The starting design is a 91-residue minibinder that lays its first and third helices against a helical face of the target, a bacterial four helix bundle protein.

Target sequence: MDYRPIPDRTFEFAVRITKLCSHLDQQPGTPRLLANQLFRSGTSIGANIAESGSAESDRDFISKQSIALKEAKETRYCLRLLIQSEMIPETKVSSLLDECEQLIKIISKSILTAKRKLK

Starting binder sequence: SKSPEEILELVKLILNFLLKPPAFKEVLKGGMHDLKENEEYVKQQIELLKELKKAIEKSGNKSEEAKEILKKIEKFIKILEKYLKEVEAKQ

A model of the two together, with the target as the first chain:
């Protein structure tokens, strides 16, 4: 079980995403194009989680967390595409995909909890 | 747990990828047909830059290099905020 605070986990995730994107960017064509999309979605998770910490309301918090969830799901899609396309060894991506799945679960639970408080 | 020096290196890694031409320059040149998407992208980059600044500050790294990187981050935040104001004024 990973007990790090979620902002620290999402920052570390953004670092790992950036390293993968830098590797992909060295290859012209499709790998470079995927790097740009993966970087945007993968780093936006942490940015939105950090922004939700200064949310003006419970509804604003849910909105920002929901954006982070959307970006996490887009990141998951990109990581799965990399595995299936075999542009990168699965061993370089599998642990990152596992962390992405865990972030999705955590953010989903956070949203659900916040919505229950509104009711 | 990462050292102040390790945190700075990780921030530099993300910052360097974020600032790579031509993507960054193309966003600042902004196609008028893509103004809403450019605004969302620029807002996301400002949020990322603020997260990077906070990471250095939280680490306690007070080296001259950290100060230079913080100044660079602040400069780009101001550039992007000015871009958003100019785009909003045209709408």
């Amino acid at each position: 079980m990973d007990y790090r605070p979620i902002p620290d986990r999402t920052f570390e995730f953004a670092v790992r995403i950036t390293k993968l994107c830098s590797h992909l960017d060295q290859q012209p064509g499709t790998p470079r194009l995927l790097a740009n999309q993966l970087f945007r979605s993968g780093t936006s998770i942490g940015a939105n989680i950090a922004e939700s910490g200064s949310a003006e309301s419970d509804r604003d918090f849910i909105s920002k967390q929901s954006i982070a969830l959307k970006e996490a799901k887009e990141t998951r899609y990109c990581l799965r595409l990399l595995i299936q396309s075999e542009m990168i060894p699965e061993t370089k991506v599998s642990s990152l995909l596992d962390e992405c799945e865990q972030l999705i679960k955590i953010i989903s639970k956070s949203i659900l909890t916040a919505k229950r408080k509104l009711k | 747990s990462k050292s102040p020096e390790e945190i700075l290196e990780l921030v530099k890694l993300i910052l360097n990828f974020l600032l790579k031409p031509p993507a960054f320059k193309e966003v600042l040149k902004g196609g008028m047909h893509d103004l809403k998407e450019n605004e969302e992208y620029v807002k996301q980059q400002i949020e990322l830059l603020k997260e990077l600044k906070k990471a250095i500050e939280k680490s306690g790294n007070k080296s001259e290099e950290a100060k230079e990187i913080l100044k660079k981050i602040e400069k780009f935040i101001k550039i992007l905020e000015k871009y958003l104001k100019e785009v909003e004024a045209k709408q």

The structures and outcomes described here all come from computation, not from measurement. On the binder's first helix, Leu10, Leu13, Ile14, Phe17 and Leu18 cover a largely nonpolar patch around target Phe11, Val15, Thr18 and Phe39. The third helix sets Leu48 against target Phe39 and Thr43, Glu51 and Ala55 against target Phe11, and Glu47 beside the target's own Glu51. Binder Lys20 and Lys58 form salt bridges with target Asp25 and Asp8, respectively. Each mutant is compared with the parent sequence, meaning the best design up to that point.

The I14T mutation is predicted to hurt binding. Binder Ile14 rests among target Phe11, Ala14, Val15, Thr18 and Phe39, whereas the threonine mutant cannot be placed reliably. A smaller, polar side chain probably suits this hydrophobic patch poorly.

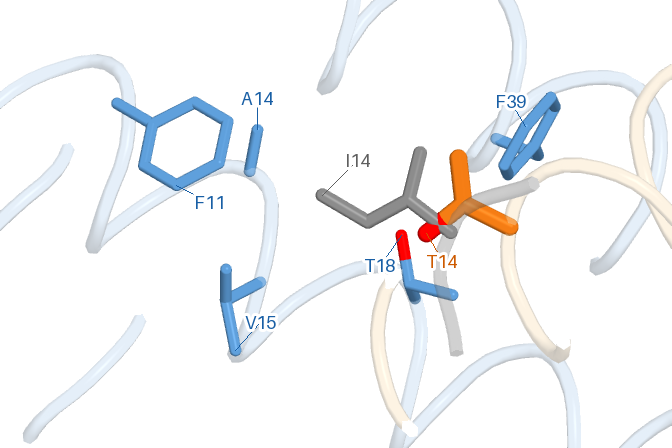
I14T is shown with target Phe11, Ala14, Val15, Thr18 and Phe39, with the old side chain gray, the new one orange and target residues blue. Each close-up shows one of several predicted models, with close polar atoms joined by dashes; a bond that most other predictions lack is treated as absent in the text.

Predicted affinity after L10E stands far above that of the parent sequence. The binder's new glutamate keeps the leucine's packing against target Val15 but lies near the like charge of target Glu12, so the contacts do not explain the gain. L10E is carried forward.

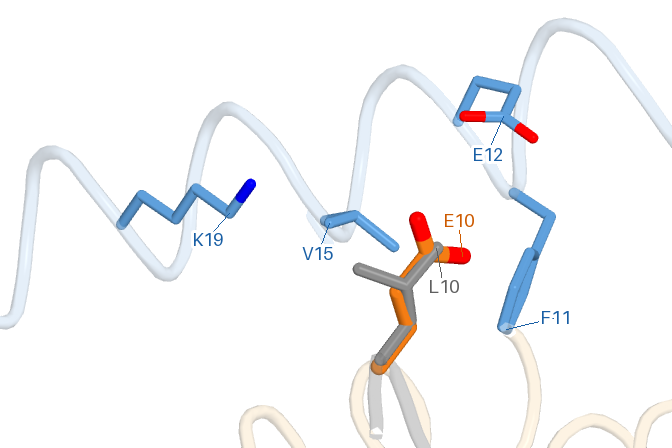
L10E is shown with target Phe11, Glu12, Val15 and Lys19.

With K2Y, the modelled hold of the binder on the target loosens. Lys2, in a binder loop, lies against target Glu12 and forms a salt bridge with it, while tyrosine only grazes that residue. Losing the charge pair and its packing is a plausible cause.

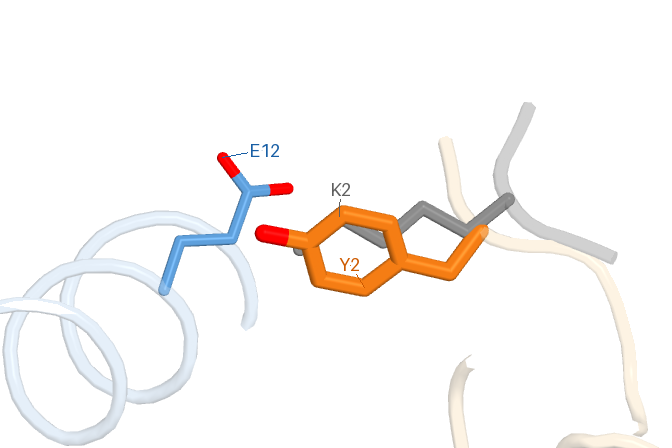
K2Y is shown with target Glu12.

The K20E mutation is expected to hurt binding severely. Binder Lys20 pairs with target Asp25, and with glutamate there the complex has no dependable predicted arrangement. The charge reversal presumably turns an attraction into a repulsion.

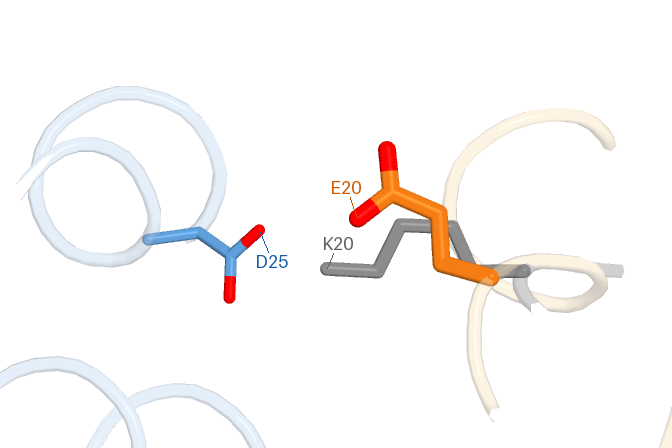
K20E is shown with target Asp25.

Computed affinity after E47A rises above that of the parent sequence. Binder Glu47 presses against target Glu51, bringing two negative charges together. Alanine keeps that packing and also meets target Ala47, and relief of the repulsion probably accounts for the gain. E47A joins the parent sequence.

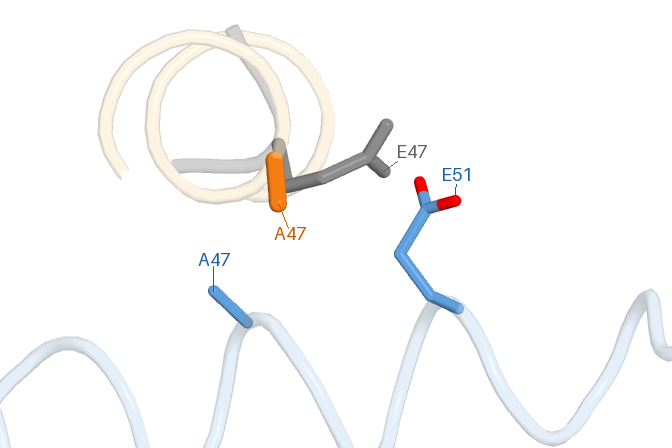
E47A is shown with target Ala47 and Glu51.

With Y41R, the binder's predicted hold is essentially unchanged. Tyr41, on the binder's third helix, leans on target Arg40, whereas arginine finds no lasting partner. The tyrosine contact appears to contribute little, and the mutation is not kept.

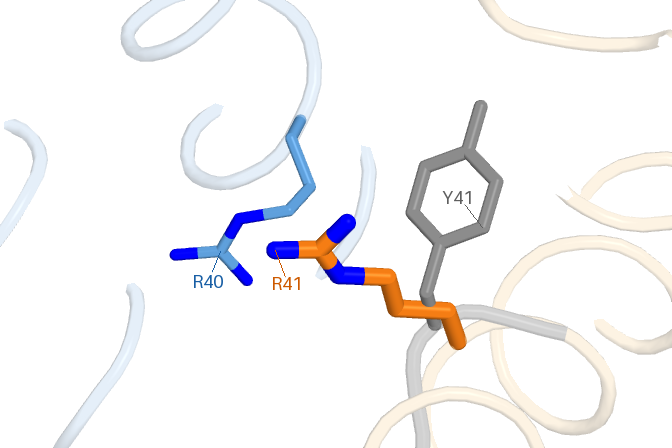
Y41R is shown with target Arg40.

The E51M mutation helps binding in the prediction. Binder Glu51 touches target Phe11 and Gly46 and hydrogen bonds to the backbone of target Ala47. Methionine gives up that bond but packs against all three residues and target Ala50, a nonpolar surface likely to prefer a flexible hydrophobic chain to a carboxylate. Nearby, binder Val11 replaces Ile14 against target Phe11, and binder Gln44 gains a hydrogen bond to target Arg40. E51M is retained.

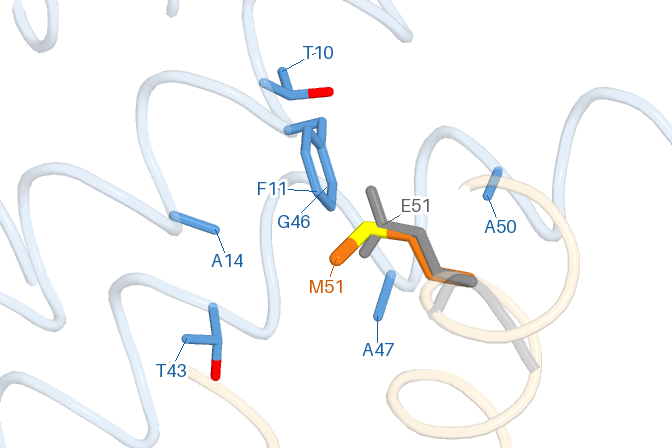
E51M is shown with target residues including Phe11, Gly46, Ala47 and Ala50.

Modelled affinity after K54V is about level with that of the parent sequence. Lys54, on the binder's third helix, only brushes target Ala50 and Ser54, and valine makes no persistent contact. Binder Met51 also loses its contact with target Ala50, apparently at little cost. Lys54 stays.

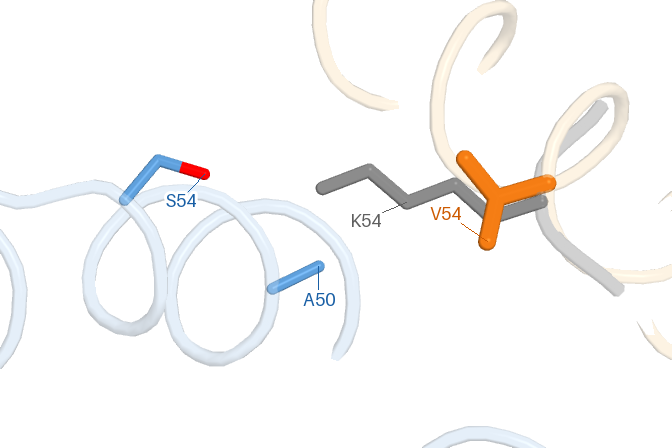
K54V is shown with target Ala50 and Ser54.

With F17L, the computed hold on the target weakens. The ring of binder Phe17 spans target Thr18, Cys21, Ser22, Asp25 and Phe39, but leucine reaches neither Ser22 nor Asp25. The reduced coverage probably explains the loss, although binder Gln44 also trades hydrogen bonds with target Arg40 and Glu71 for one with target Asn48.

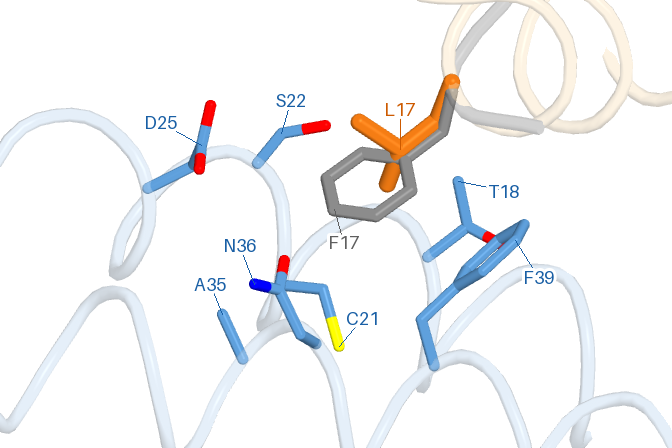
F17L is shown with target residues including Thr18, Cys21, Ser22, Asp25 and Phe39.

The K50R mutation is neutral for predicted binding. Lys50, on the binder's third helix, scarcely reaches target Glu51, while arginine forms a salt bridge with it. Binder Gln44 loses its bonds to target Arg40 and Glu71, and the new charge pair brings no net benefit. The parent sequence keeps lysine.

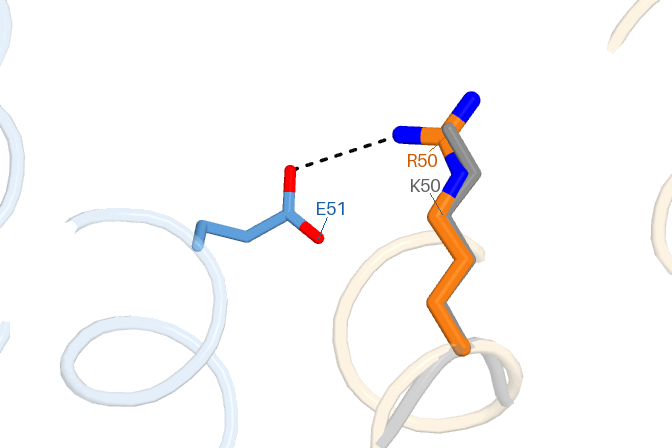
K50R is shown with target Glu51.

Expected affinity after E10N roughly matches that of the parent sequence. Binder Glu10 by now packs against target Phe11 as well as Val15, and asparagine does the same without placing a negative charge near target Glu12. Any relief may be offset by the lost salt bridge between binder Lys2 and target Glu12. Binder Gln44 also releases target Glu71.

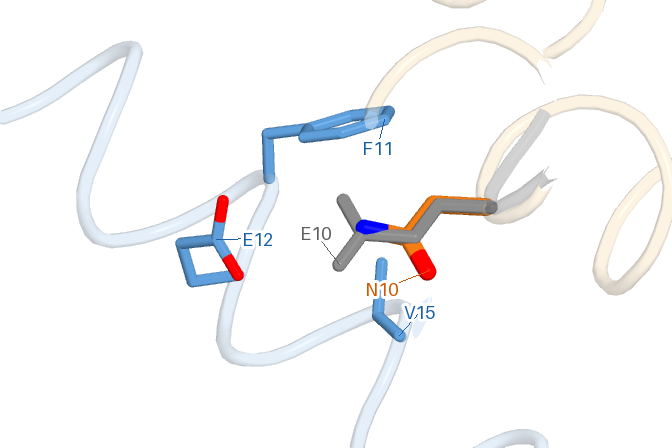
E10N is shown with target Phe11, Glu12 and Val15.

With E10H, the modelled hold stays much the same. Histidine likewise preserves the packing against target Phe11 and Val15, and binder Lys2 again loses its salt bridge. The position seems to accept varied polar side chains without needing a negative charge. Glu10 remains in the parent sequence.

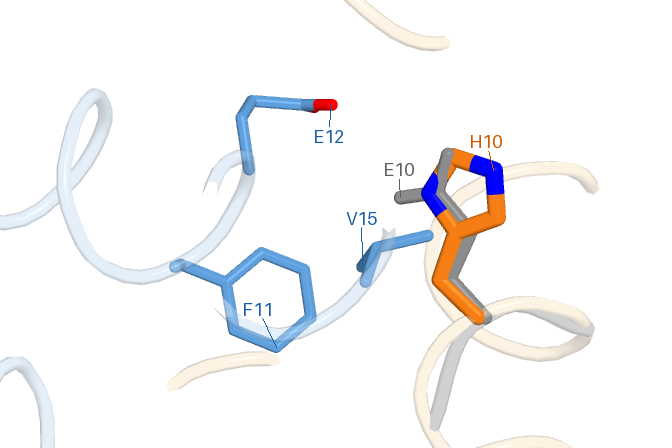
E10H is shown with target Phe11, Glu12 and Val15.

The A47K mutation is computed to be neutral for binding. Lysine keeps the alanine's contact with target Glu51, drops the one with target Ala47 and hydrogen bonds to target Asn48. Binder Gln44 also turns to Asn48, leaving target Arg40 and Glu71. No salt bridge forms with target Glu51 despite the opposite charge, and alanine is kept.

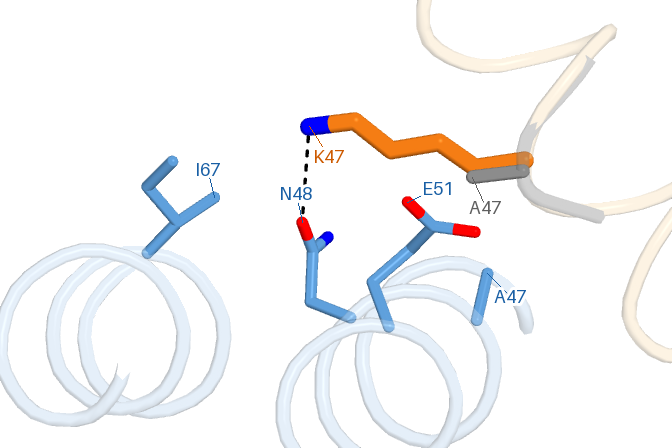
A47K is shown with target Ala47, Asn48, Glu51 and Ile67.

Predicted affinity after K54M stands level with that of the parent sequence. Methionine settles against target Ala50, which binder Lys54 only skims, while binder Gln44 loses its bonds to target Arg40 and Glu71. Together with K54V, this suggests a peripheral position, and the mutation is set aside.

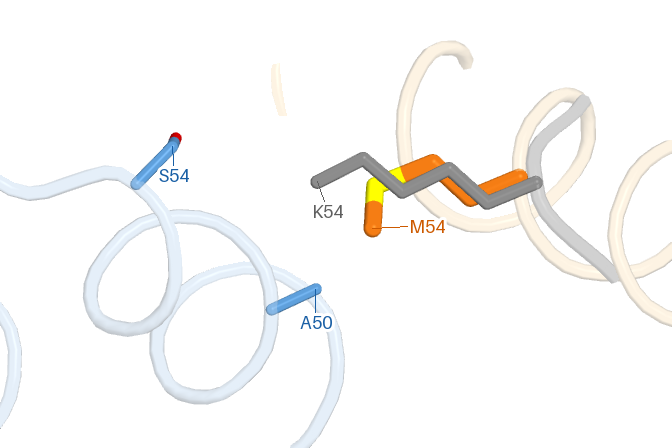
K54M is shown with target Ala50 and Ser54.

With A47H, the binder's expected hold is about the same. Histidine lies against target Ala47 and Glu51, just as alanine does. Since alanine, lysine and histidine fare alike, the absence of a negative charge probably matters more here than size. The parent sequence is unchanged.

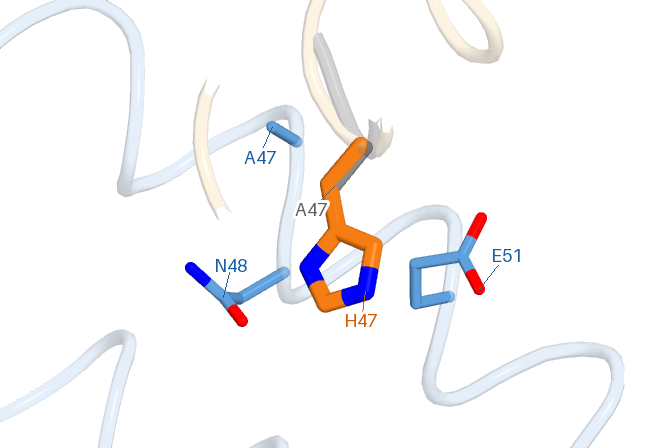
A47H is shown with target Ala47, Asn48 and Glu51.

The V11W mutation sharply hurts modelled binding. Val11, on the binder's first helix, sits against target Phe11, which the much larger tryptophan hardly contacts. Binder Ile14 loses target Ala14 and Phe39, binder Glu10 leaves target Phe11 for a salt bridge with target Lys19, and binder Lys2 approaches that same positive charge. The bulky ring appears to unseat the helix from the hydrophobic patch.

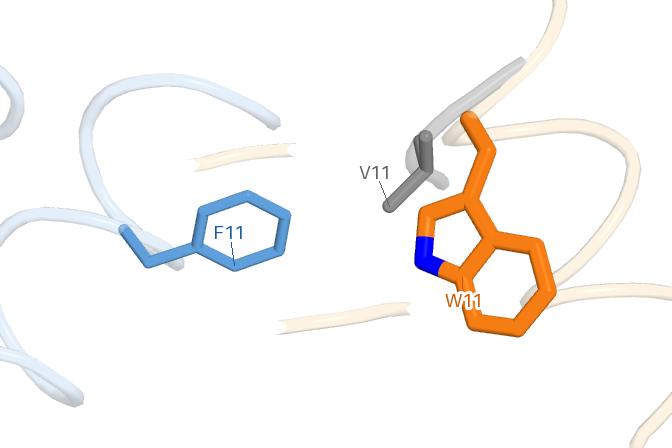
V11W is shown with target Phe11.

Computed affinity after K58A remains close to that of the parent sequence. Alanine removes the salt bridge from binder Lys58 to target Asp8 and makes no stable contact of its own. That pair seems dispensable, but removing it gains nothing, so Lys58 stays.

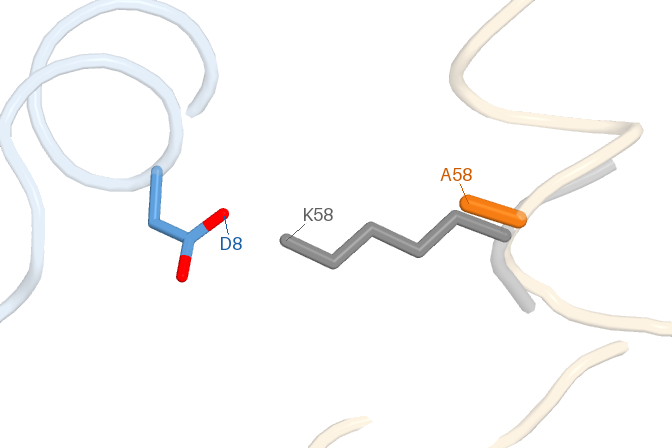
K58A is shown with target Asp8.

With F17I, the predicted hold on the target loosens. Isoleucine retains target Thr18, Ser22 and Phe39 but loses the ring's contacts with Cys21 and Asp25. Binder Gln44 also loses its bonds to target Arg40 and Glu71, but neutral mutants do so too. As with leucine, reduced coverage is the likelier cause.

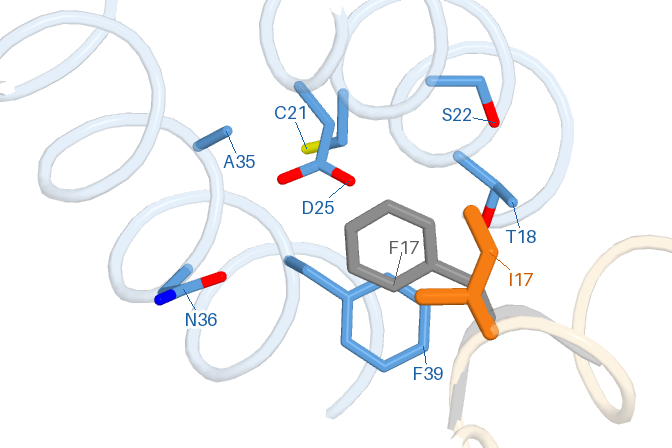
F17I is shown with target residues including Thr18, Cys21, Ser22, Asp25 and Phe39.

The P21T mutation is predicted to help binding. Pro21, in the loop after the binder's first helix, has no sustained contact with the target, while threonine lightly touches target Asn36 and Phe39. Such faint contacts hardly explain the gain, though replacing a rigid proline may let the loop settle more favorably. P21T is carried forward.

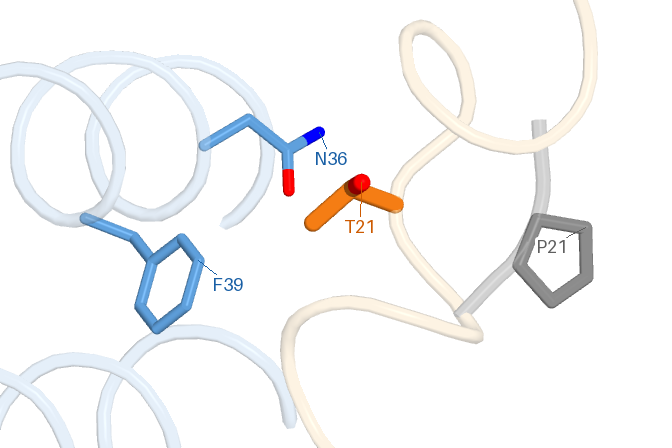
P21T is shown with target Asn36 and Phe39, with the old binder superimposed on the new pose.

The best design overall is L10E+P21T+E47A+E51M. Its predicted binding is far better than that of the starting design, and its interface is modelled with confidence.

Final binder sequence: SKSPEEILEEVKLILNFLLKTPAFKEVLKGGMHDLKENEEYVKQQIALLKMLKKAIEKSGNKSEEAKEILKKIEKFIKILEKYLKEVEAKQ

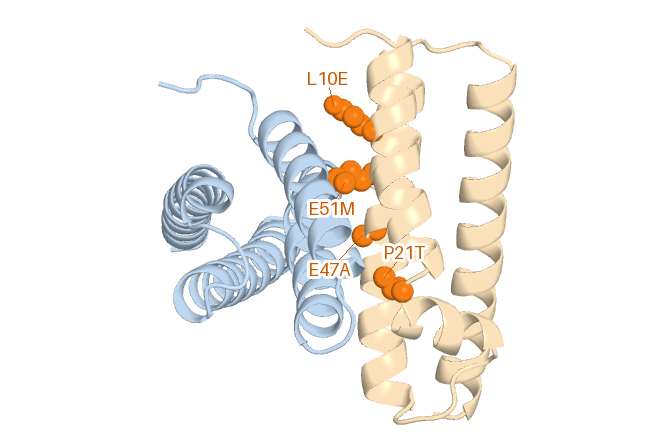
The final complex is shown with the target pale blue, the binder pale orange and the side chains that differ from the start as orange spheres.

Against this target, the predictions favor a closely fitted hydrophobic surface over target Phe11, Val15, Thr18 and Phe39. On the binder, that means a nonpolar side chain such as isoleucine at 14, the broad ring of phenylalanine at 17, a compact residue such as valine at 11, and methionine in preference to glutamate at 51. Binder Leu13, Leu18, Leu48 and Ala55 complete this surface, although no mutant tests them.

Around that core, the predictions favor binder lysines at 2 and 20, facing target Glu12 and Asp25, along with a polar residue at 10, a nonacidic residue at 47 and threonine over proline at 21. Binder positions 41, 50, 54 and 58 tolerate the substitutions tried. The features to avoid, on these predictions, are acidic side chains facing target Asp25 or Glu51 and, on the binder, tyrosine at 2, a bulky ring at 11, a small polar residue at 14 and a smaller aliphatic side chain at 17.